Designing a nanobody against FlgN

The target was the bacterial flagellar protein FlgN: MPDSPTLLDLFAEDIGHANQLLQLVDEEFQALERRELPVLQQLLGAKQPLMQQLERNGRARAEILREAGVSLDREGLARYARERADGAELLARGDELGELLERCQQANLRNGRIIRANQASTGSLLNILRGQDAPSLYDSRGGTASSSRQRPLSQA

The starting nanobody, numbered sequentially along its chain, was: EVQLQASGGGFVQPGGSLRLSCAASGSTDSIGAVGWFRQAPGKEREFVSAINLLYGSSSYYADSVKGRFTISRDNSKNTVYLQMNSLRAEDTATYYCAPVSLGFFGYKPKYWGQGTQVTVSS

Predicted structure:
Amino acid sequence: MPDSPTLLDLFAEDIGHANQLLQLVDEEFQALERRELPVLQQLLGAKQPLMQQLERNGRARAEILREAGVSLDREGLARYARERADGAELLARGDELGELLERCQQANLRNGRIIRANQASTGSLLNILRGQDAPSLYDSRGGTASSSRQRPLSQA
Amino acid sequence: EVQLQASGGGFVQPGGSLRLSCAASGSTDSIGAVGWFRQAPGKEREFVSAINLLYGSSSYYADSVKGRFTISRDNSKNTVYLQMNSLRAEDTATYYCAPVSLGFFGYKPKYWGQGTQVTVSS
Repeated sequence: MPDSPTLLDLFAEDIGHANQLLQLVDEEFQALERRELPVLQQLLGAKQPLMQQLERNGRARAEILREAGVSLDREGLARYARERADGAELLARGDELGELLERCQQANLRNGRIIRANQASTGSLLNILRGQDAPSLYDSRGGTASSSRQRPLSQA
Repeated sequence: EVQLQASGGGFVQPGGSLRLSCAASGSTDSIGAVGWFRQAPGKEREFVSAINLLYGSSSYYADSVKGRFTISRDNSKNTVYLQMNSLRAEDTATYYCAPVSLGFFGYKPKYWGQGTQVTVSS
């Protein structure tokens, strides 16, 4: 690619993407509490491109460190940063992104638990969330209805 | 802690197909994504494919398997599949599935379970 971003560029982009994702997941939390089904649909659509961008940029960061001959972890990032004028900034941005990604994960798992807790009371959430790719988690206890209509595993 | 079990390996001729299964044996509340990895004898374990379970239907593939492998999930069975088509001798490896998290280098496994052997030989 003639326009190869620097490691700092990738961190800066993804700090922005992760902050946006965290905001969407928090909005999803509020929409779940308020049962705002059309809002949940919009939020599903908005989250997917952010996740795709984060994954693509993560692979790009991995390629940069791999080409530099360092490990793909914080120790490797520290080695990459050691002889660079921007090394302190690289470490600070990397730590910031790592923290944001962990917060996104925890917030999303929180929302998943709320969705599962509400699934027994309304099927409308299941229809909206089919794009989130998590219905097996929502089927754990409510599997009595779904499993009783499905024969393969529940018959074993 | 959830246990992921890979299964479905076997012997197949070049050009053939296999479908691997990755099934959870416990609560999956802490799993946001599942990844497939493989390790050929004498080589490092490498990423094959991942599917996001919580962020829409996002699937990712290593370049070496794009167009030949398809990752999917059965929403009703708590199972992730890896459909492997047009298999080549270099696909011979032990295949592992693991819960993965999205880090700043892409998906990384949280732990390793037992693998399933795939052998592609004429």

All structures and changes in binding described here were predicted by computer, and none was measured in the laboratory.

The first variant had lysine in place of Leu53, a residue in the binder's CDR2 loop that only grazed target Gln132. The predicted effect on binding was essentially nil, and the starting design remained the parent, the best design so far and the basis for further changes. The lysine found no steady partner, while the binder shifted and brought its Tyr55 against target Glu28 and Ile115. Leu53 probably had contributed little.

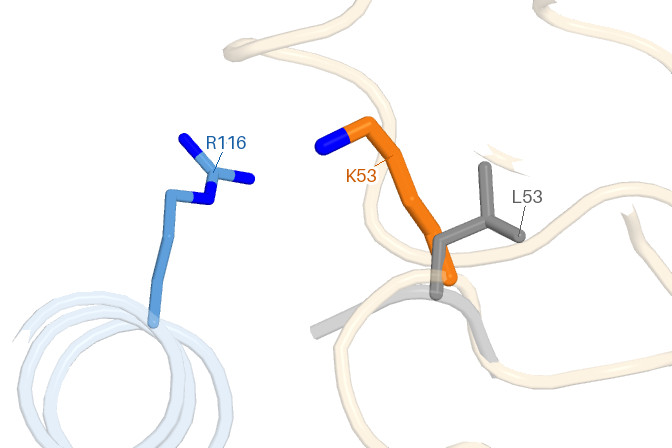
Lysine (orange) in place of Leu53 (gray) is shown with target Arg116 (blue), the old binder overlaid on the new pose. These views use one predicted model apiece and draw its polar contacts as dashes; the text counts only contacts that most of the models share.

The next variant combined lysine in place of Ser57 in CDR2 with isoleucine in place of Leu102 and arginine in place of Tyr107 in CDR3. Ser57 had no stable contact, Leu102 lay against target Met51, Leu54 and Glu55, and Tyr107 also rested on Glu55. This variant was expected to fall far short of the parent in binding. It could not be placed reliably on the target, and this result alone could not assign the loss to any one change.

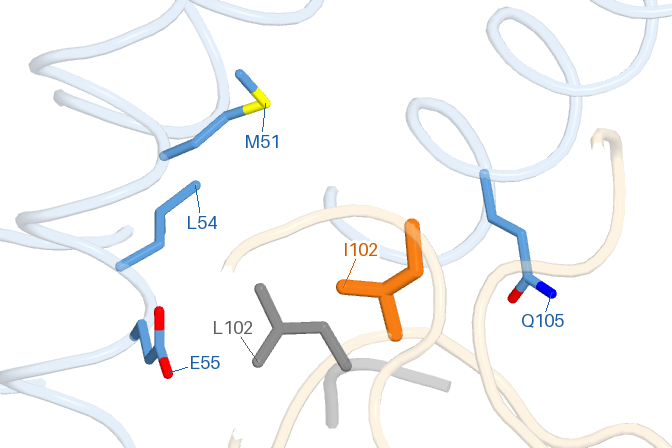
Isoleucine in place of Leu102 is shown with target Met51, Leu54, Glu55 and Gln105.

Lysine was then put in place of Tyr55, a CDR2 residue packed against target Met51 and Asn108. The modelled binding was about on par with that of the parent, which was retained. The lysine made no lasting contact, but the binder moved and its Phe104 gained packing against target Arg61. The tyrosine ring therefore seemed dispensable.

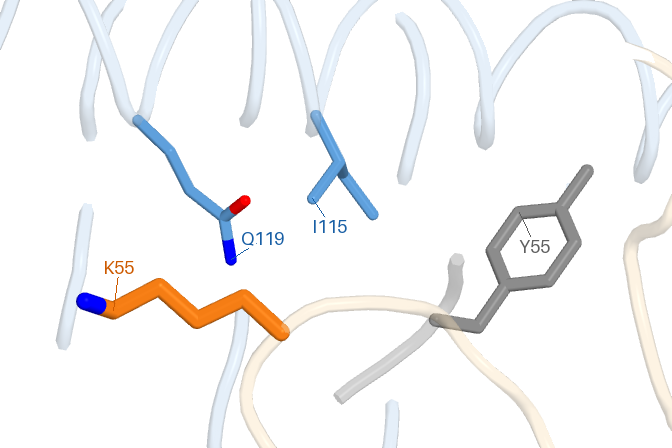
Lysine in place of Tyr55 is shown with target Ile115 and Gln119, the old binder overlaid on the new pose.

Proline in place of Leu102 altered the CDR3 residue that covered target Met51, Leu54 and Glu55. Applied to the parent, this change was predicted to disfavor binding. In a shifted pose, the proline only brushed target Met51 and Leu101. Its compact ring probably could not cover the helical surface as leucine had, and it may also have constrained the loop.

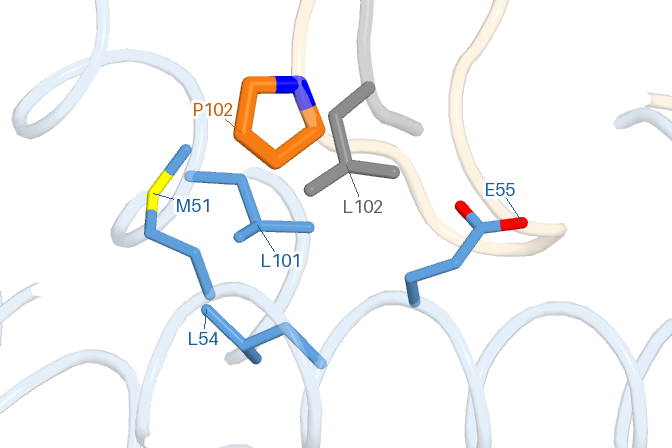
Proline in place of Leu102 is shown with target Met51, Leu54, Glu55 and Leu101.

Arginine in place of Tyr107, whose ring lay on target Glu55, was next tried alone. Its computed effect was to reduce binding greatly. No dependable complex emerged, so this change was enough to reproduce the loss seen in the earlier triple variant. Although arginine might seem a natural partner for glutamate, the position appeared to need aromatic packing more than an opposite charge.

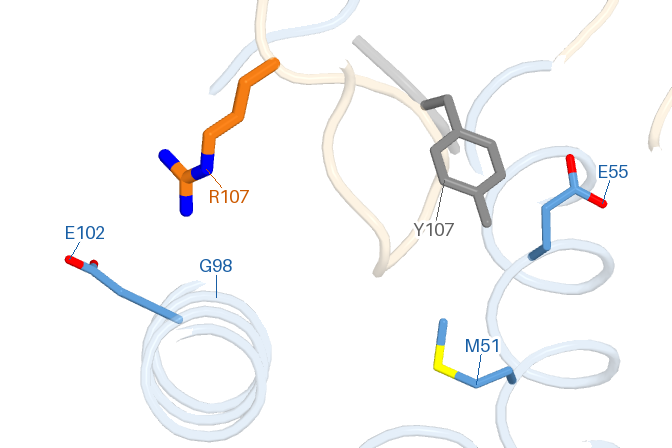
Arginine in place of Tyr107 is overlaid on the parent's pose, with target Met51, Glu55, Gly98 and Glu102.

Another variant carried alanine in place of Gly103, a CDR3 residue in faint contact with target Leu101. Given this change, the binder was expected to fall short of the parent. Its position on the target became uncertain. Glycine fits tight spaces and adopts backbone angles that other residues resist, and either property could explain why a single added methyl group mattered.

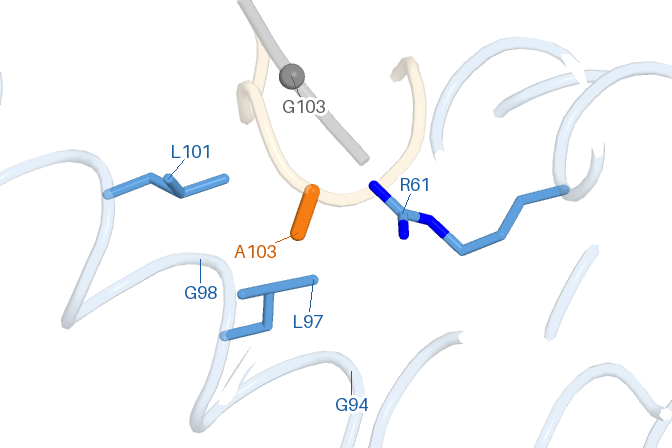
Alanine in place of Gly103 is shown with target Arg61, Gly94, Leu97, Gly98 and Leu101.

Isoleucine in place of Leu102 was then examined by itself, again at the contact with target Met51, Leu54 and Glu55. Binding was predicted to be about as tight as before, and the parent was kept. After a shift in pose, isoleucine still packed against target Met51 and Glu55, though no longer against Leu54. A hydrophobic side chain of the same size apparently served where proline had not.

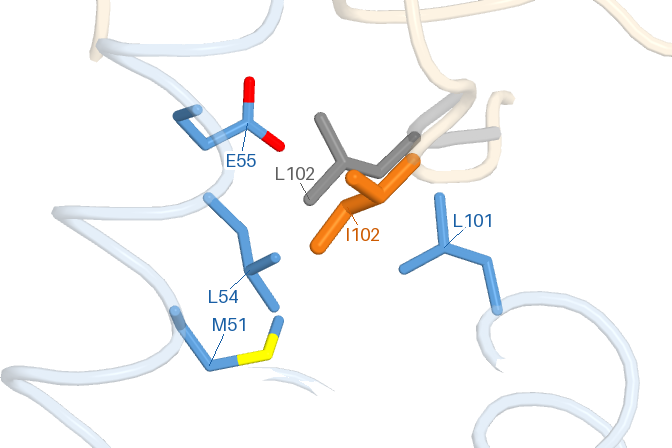
Isoleucine in place of Leu102 is shown with target Met51, Leu54, Glu55 and Leu101.

Lysine was introduced in place of Gly106, where CDR3 passed lightly over target Gly58 and Arg59. The change strongly disfavored binding in the prediction, and no trustworthy pose was found. A long side chain may have lacked room against the helix, and its positive charge may have been unwelcome near target Arg59.

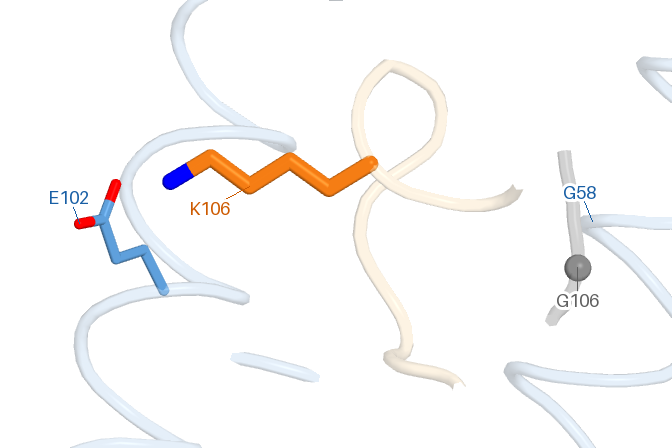
Lysine in place of Gly106 is overlaid on the parent's pose, with target Gly58 and Glu102.

The next change was tryptophan in place of Phe104. This CDR3 residue packed against target Phe11 and Leu97 and formed a backbone hydrogen bond with target Arg61. The predicted effect was to improve binding, and the variant became the parent. In an adjusted pose, tryptophan kept those interactions, added packing against target Asp73, Arg74, Leu77 and Gly94, and formed a hydrogen bond to the Gly94 backbone. The larger indole ring probably filled this partly hydrophobic pocket more completely, and it offered an NH donor that phenylalanine lacks.

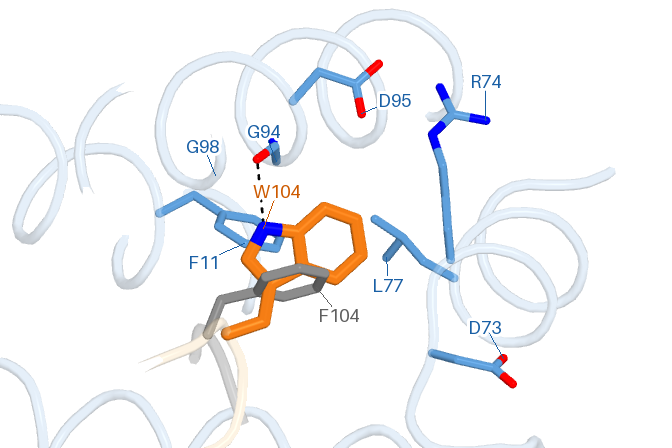
Tryptophan in place of Phe104 is shown with target Phe11, Asp73, Arg74, Leu77 and Gly94.

With Trp104 carried forward, serine was put in place of Asp29 in CDR1. In this parent the aspartate only skimmed target Leu109 and Arg116. The variant was expected to roughly equal the parent in binding and was not adopted. Ser29 made a backbone hydrogen bond with target Arg116, suggesting that a negative charge was not essential here.

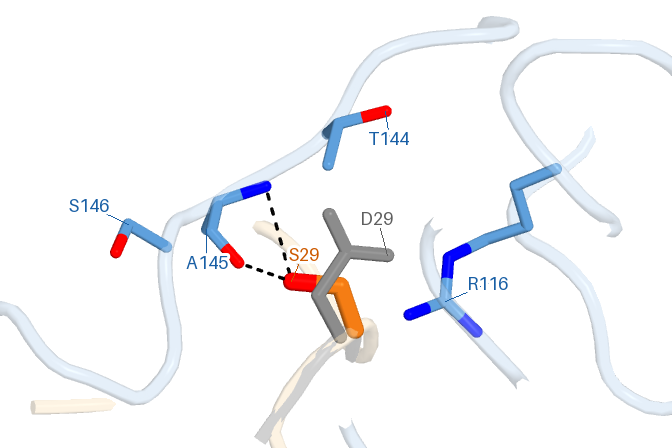
Serine in place of Asp29 is shown with target Arg116, Thr144, Ala145 and Ser146, the old binder overlaid on the new pose.

A further variant had glycine in place of Ser30, asparagine in place of Leu102 and glutamate in place of Tyr107. Ser30 in CDR1 scarcely reached target Leu109, while Leu102 packed against target Leu54 and Glu55, and Tyr107 against Glu55. Binding was predicted to be far looser than the parent's, with no reliable arrangement of the complex. Making position 102 polar and setting a negative charge beside target Glu55 were both plausible causes, but their effects were not separated.

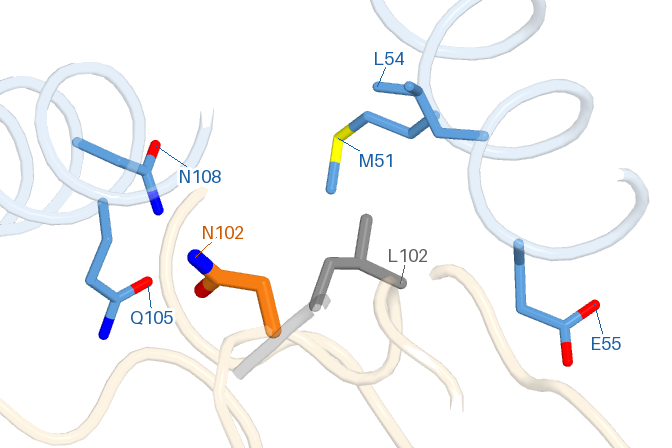
Asparagine in place of Leu102 is overlaid on the parent's pose, with target Met51, Leu54, Glu55, Gln105 and Asn108.

Three CDR3 changes were then made together: glutamate in place of Trp104, asparagine in place of Gly106 and histidine in place of Tyr107. Trp104 occupied the pocket around target Phe11, Leu77 and Leu97, Gly106 grazed target Glu55, Gly58 and Arg59, and Tyr107 leaned on Glu55. The combination was computed to disfavor binding heavily and gave no credible pose. Burying a carboxylate among hydrophobic residues would probably be costly, although either of the other changes could have contributed.

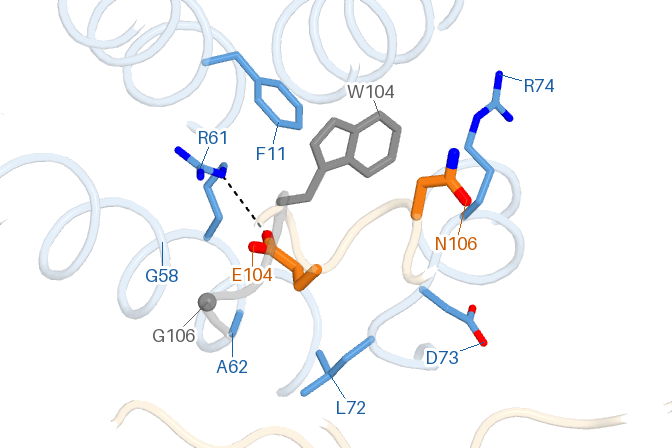
Glutamate in place of Trp104 and asparagine in place of Gly106 are shown with target Phe11, Gly58, Arg61, Ala62, Leu72, Asp73 and Arg74.

Another combination put glutamate in place of Asn52, glycine in place of Tyr55 and glutamine in place of Phe105. In CDR2, Asn52 lightly touched target Met51, and Tyr55 hydrogen bonded to target Glu28 while packing against Leu44 and Lys47. In CDR3, Phe105 lay across target Arg61, Ala62, Leu65, Leu72 and Asp73. The joint effect was to improve predicted binding, and this variant became the parent.

Glu52 now packed against target Met51, Gly55 only brushed target Leu44, and the binder's Gln105 hydrogen bonded to the backbone of Leu72 in a target loop. Framework Asp63 gained a salt bridge to target Arg59. Trp104 picked up target Leu65 but lost its contacts with Arg74 and Gly94, including the hydrogen bond. The new polar interactions may have outweighed the lost aromatic packing, but no single change could be credited.

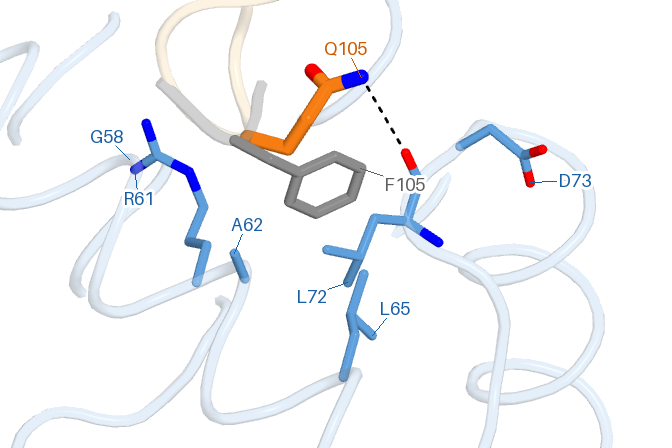
Glutamine in place of Phe105 is shown with target Gly58, Arg61, Ala62, Leu65, Leu72 and Asp73.

On this parent, tyrosine was tried in place of Ser30, a CDR1 residue in marginal contact with target Leu109 and Arg116. The variant was expected to fall far below the parent in binding. Tyrosine touched the same residues just as faintly, while the binder shifted and its Asp63 lost the salt bridge to target Arg59. The bulky ring seemed to displace the binder without adding useful packing.

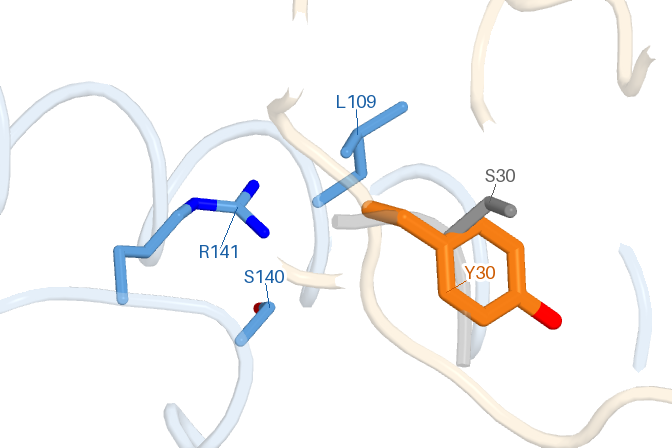
Tyrosine in place of Ser30 is shown with target Leu109, Ser140 and Arg141.

Isoleucine in place of Gly32 changed another CDR1 residue that just reached target Leu109. The modelled binding was much looser than the parent's. Isoleucine did pack against target Gln105 and Leu109, but the pose moved, separating binder Glu52 from target Met51 and binder Asp63 from target Arg59. The local gain apparently came at the expense of the wider fit.

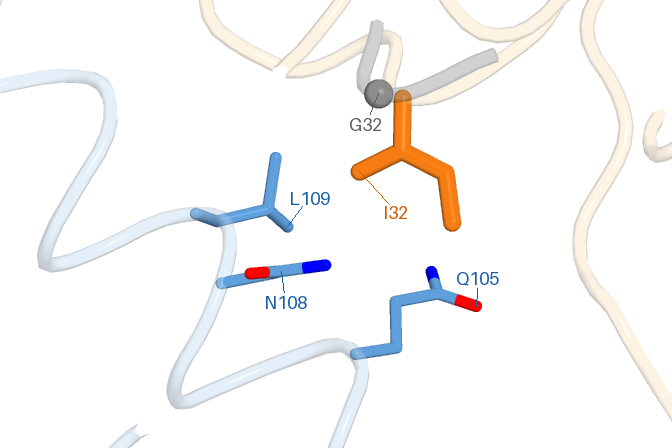
Isoleucine in place of Gly32 is shown with target Gln105, Asn108 and Leu109.

Glutamate was next put in place of Asp29, which in this parent held target Arg116 through a salt bridge and a backbone hydrogen bond. The change was predicted to disfavor binding. Glu29 made only glancing contact with target Leu109 and Arg116. Binder Glu44 gained a salt bridge to target Arg66, but binder Glu52 and Tyr60 lost their packing against target Met51 and Glu55, respectively. Since serine had been tolerated in an earlier parent, a short side chain may have mattered more than charge.

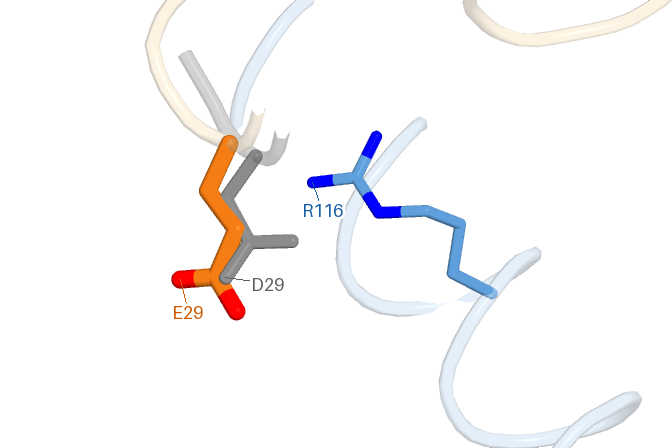
Glutamate in place of Asp29 is shown with target Arg116.

Tryptophan was then put in place of Gly103, the CDR3 residue that lightly met target Leu101. Its predicted effect was a large reduction in binding, and the binder could not be positioned with confidence. Together with the alanine result, this suggested that the site had little room for any side chain.

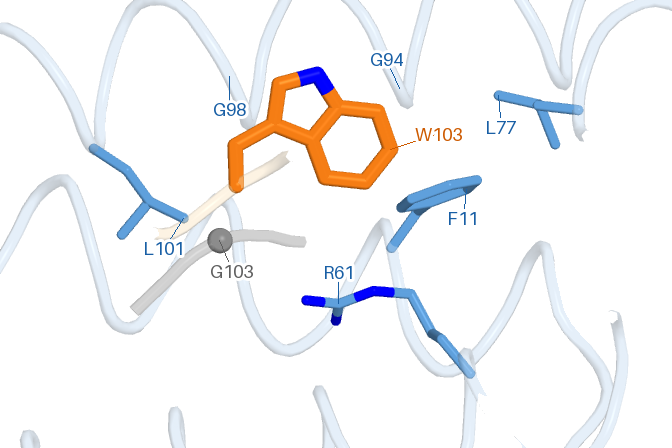
Tryptophan in place of Gly103 is shown with target Phe11, Arg61, Leu77, Gly94, Gly98 and Leu101.

Phenylalanine in place of Tyr107 removed the hydroxyl from the CDR3 ring resting on target Glu55. This variant was expected to surpass the parent in binding, and it was adopted. The ring stayed against Glu55, and binder Ser101 gained a hydrogen bond to target Gln105, although binder Glu52 lost its packing against target Met51. The result agreed with a need for aromatic packing here, but the local contacts did not explain why phenylalanine was preferred.

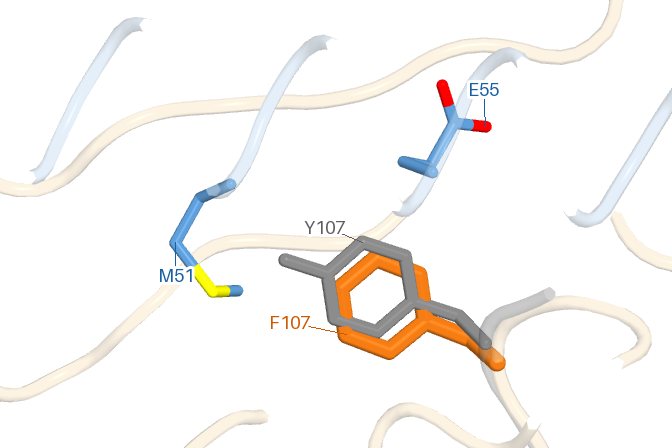
Phenylalanine in place of Tyr107 is shown with target Met51 and Glu55.

This last variant was the best overall and was predicted to bind far better than the starting nanobody, with a confidently modelled interface. It carried the new residues Glu52, Gly55, Trp104, Gln105 and Phe107, and its sequence was: EVQLQASGGGFVQPGGSLRLSCAASGSTDSIGAVGWFRQAPGKEREFVSAIELLGGSSSYYADSVKGRFTISRDNSKNTVYLQMNSLRAEDTATYYCAPVSLGWQGFKPKYWGQGTQVTVSS

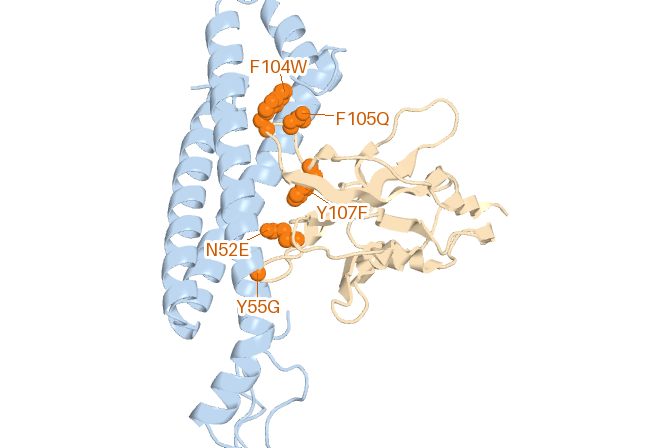
The whole final complex is shown with the target pale blue, the binder pale orange and the side chains that differ from the start as orange spheres.

The predictions favored a binder that met the FlgN helices chiefly through CDR3. They called for leucine or the similar isoleucine at position 102, against target Met51 and Glu55, and for tryptophan at 104, among target Phe11, Leu65, Leu77 and Leu97, with a backbone hydrogen bond to target Arg61. At 107 they preferred phenylalanine, lying on target Glu55. Glycine was favored at 103 and 106 despite its sparse contacts. Glutamine at 105, bonded to the backbone of target Leu72, was supported only in company with the changes at 52 and 55.

Around this core, the favored design paired its Asp29 with target Arg116 and its Asp63 with target Arg59, although binder Lys66 also brought a like charge near Arg59. Binder Ser58 and Ser101 hydrogen bonded to target Gln48 and Gln105, respectively. Binder Leu54 packed against target Asn108, Leu109 and Gly112, and binder Tyr60 against target Met51, Gln52 and Glu55. The predictions argued against bulky side chains at binder positions 30 and 32, glutamate at 29, proline at 102, any enlargement of Gly103, lysine at 106 and arginine at 107. On the whole they favored hydrophobic side chains where CDR3 packed against the target, with small residues beside them and in CDR1.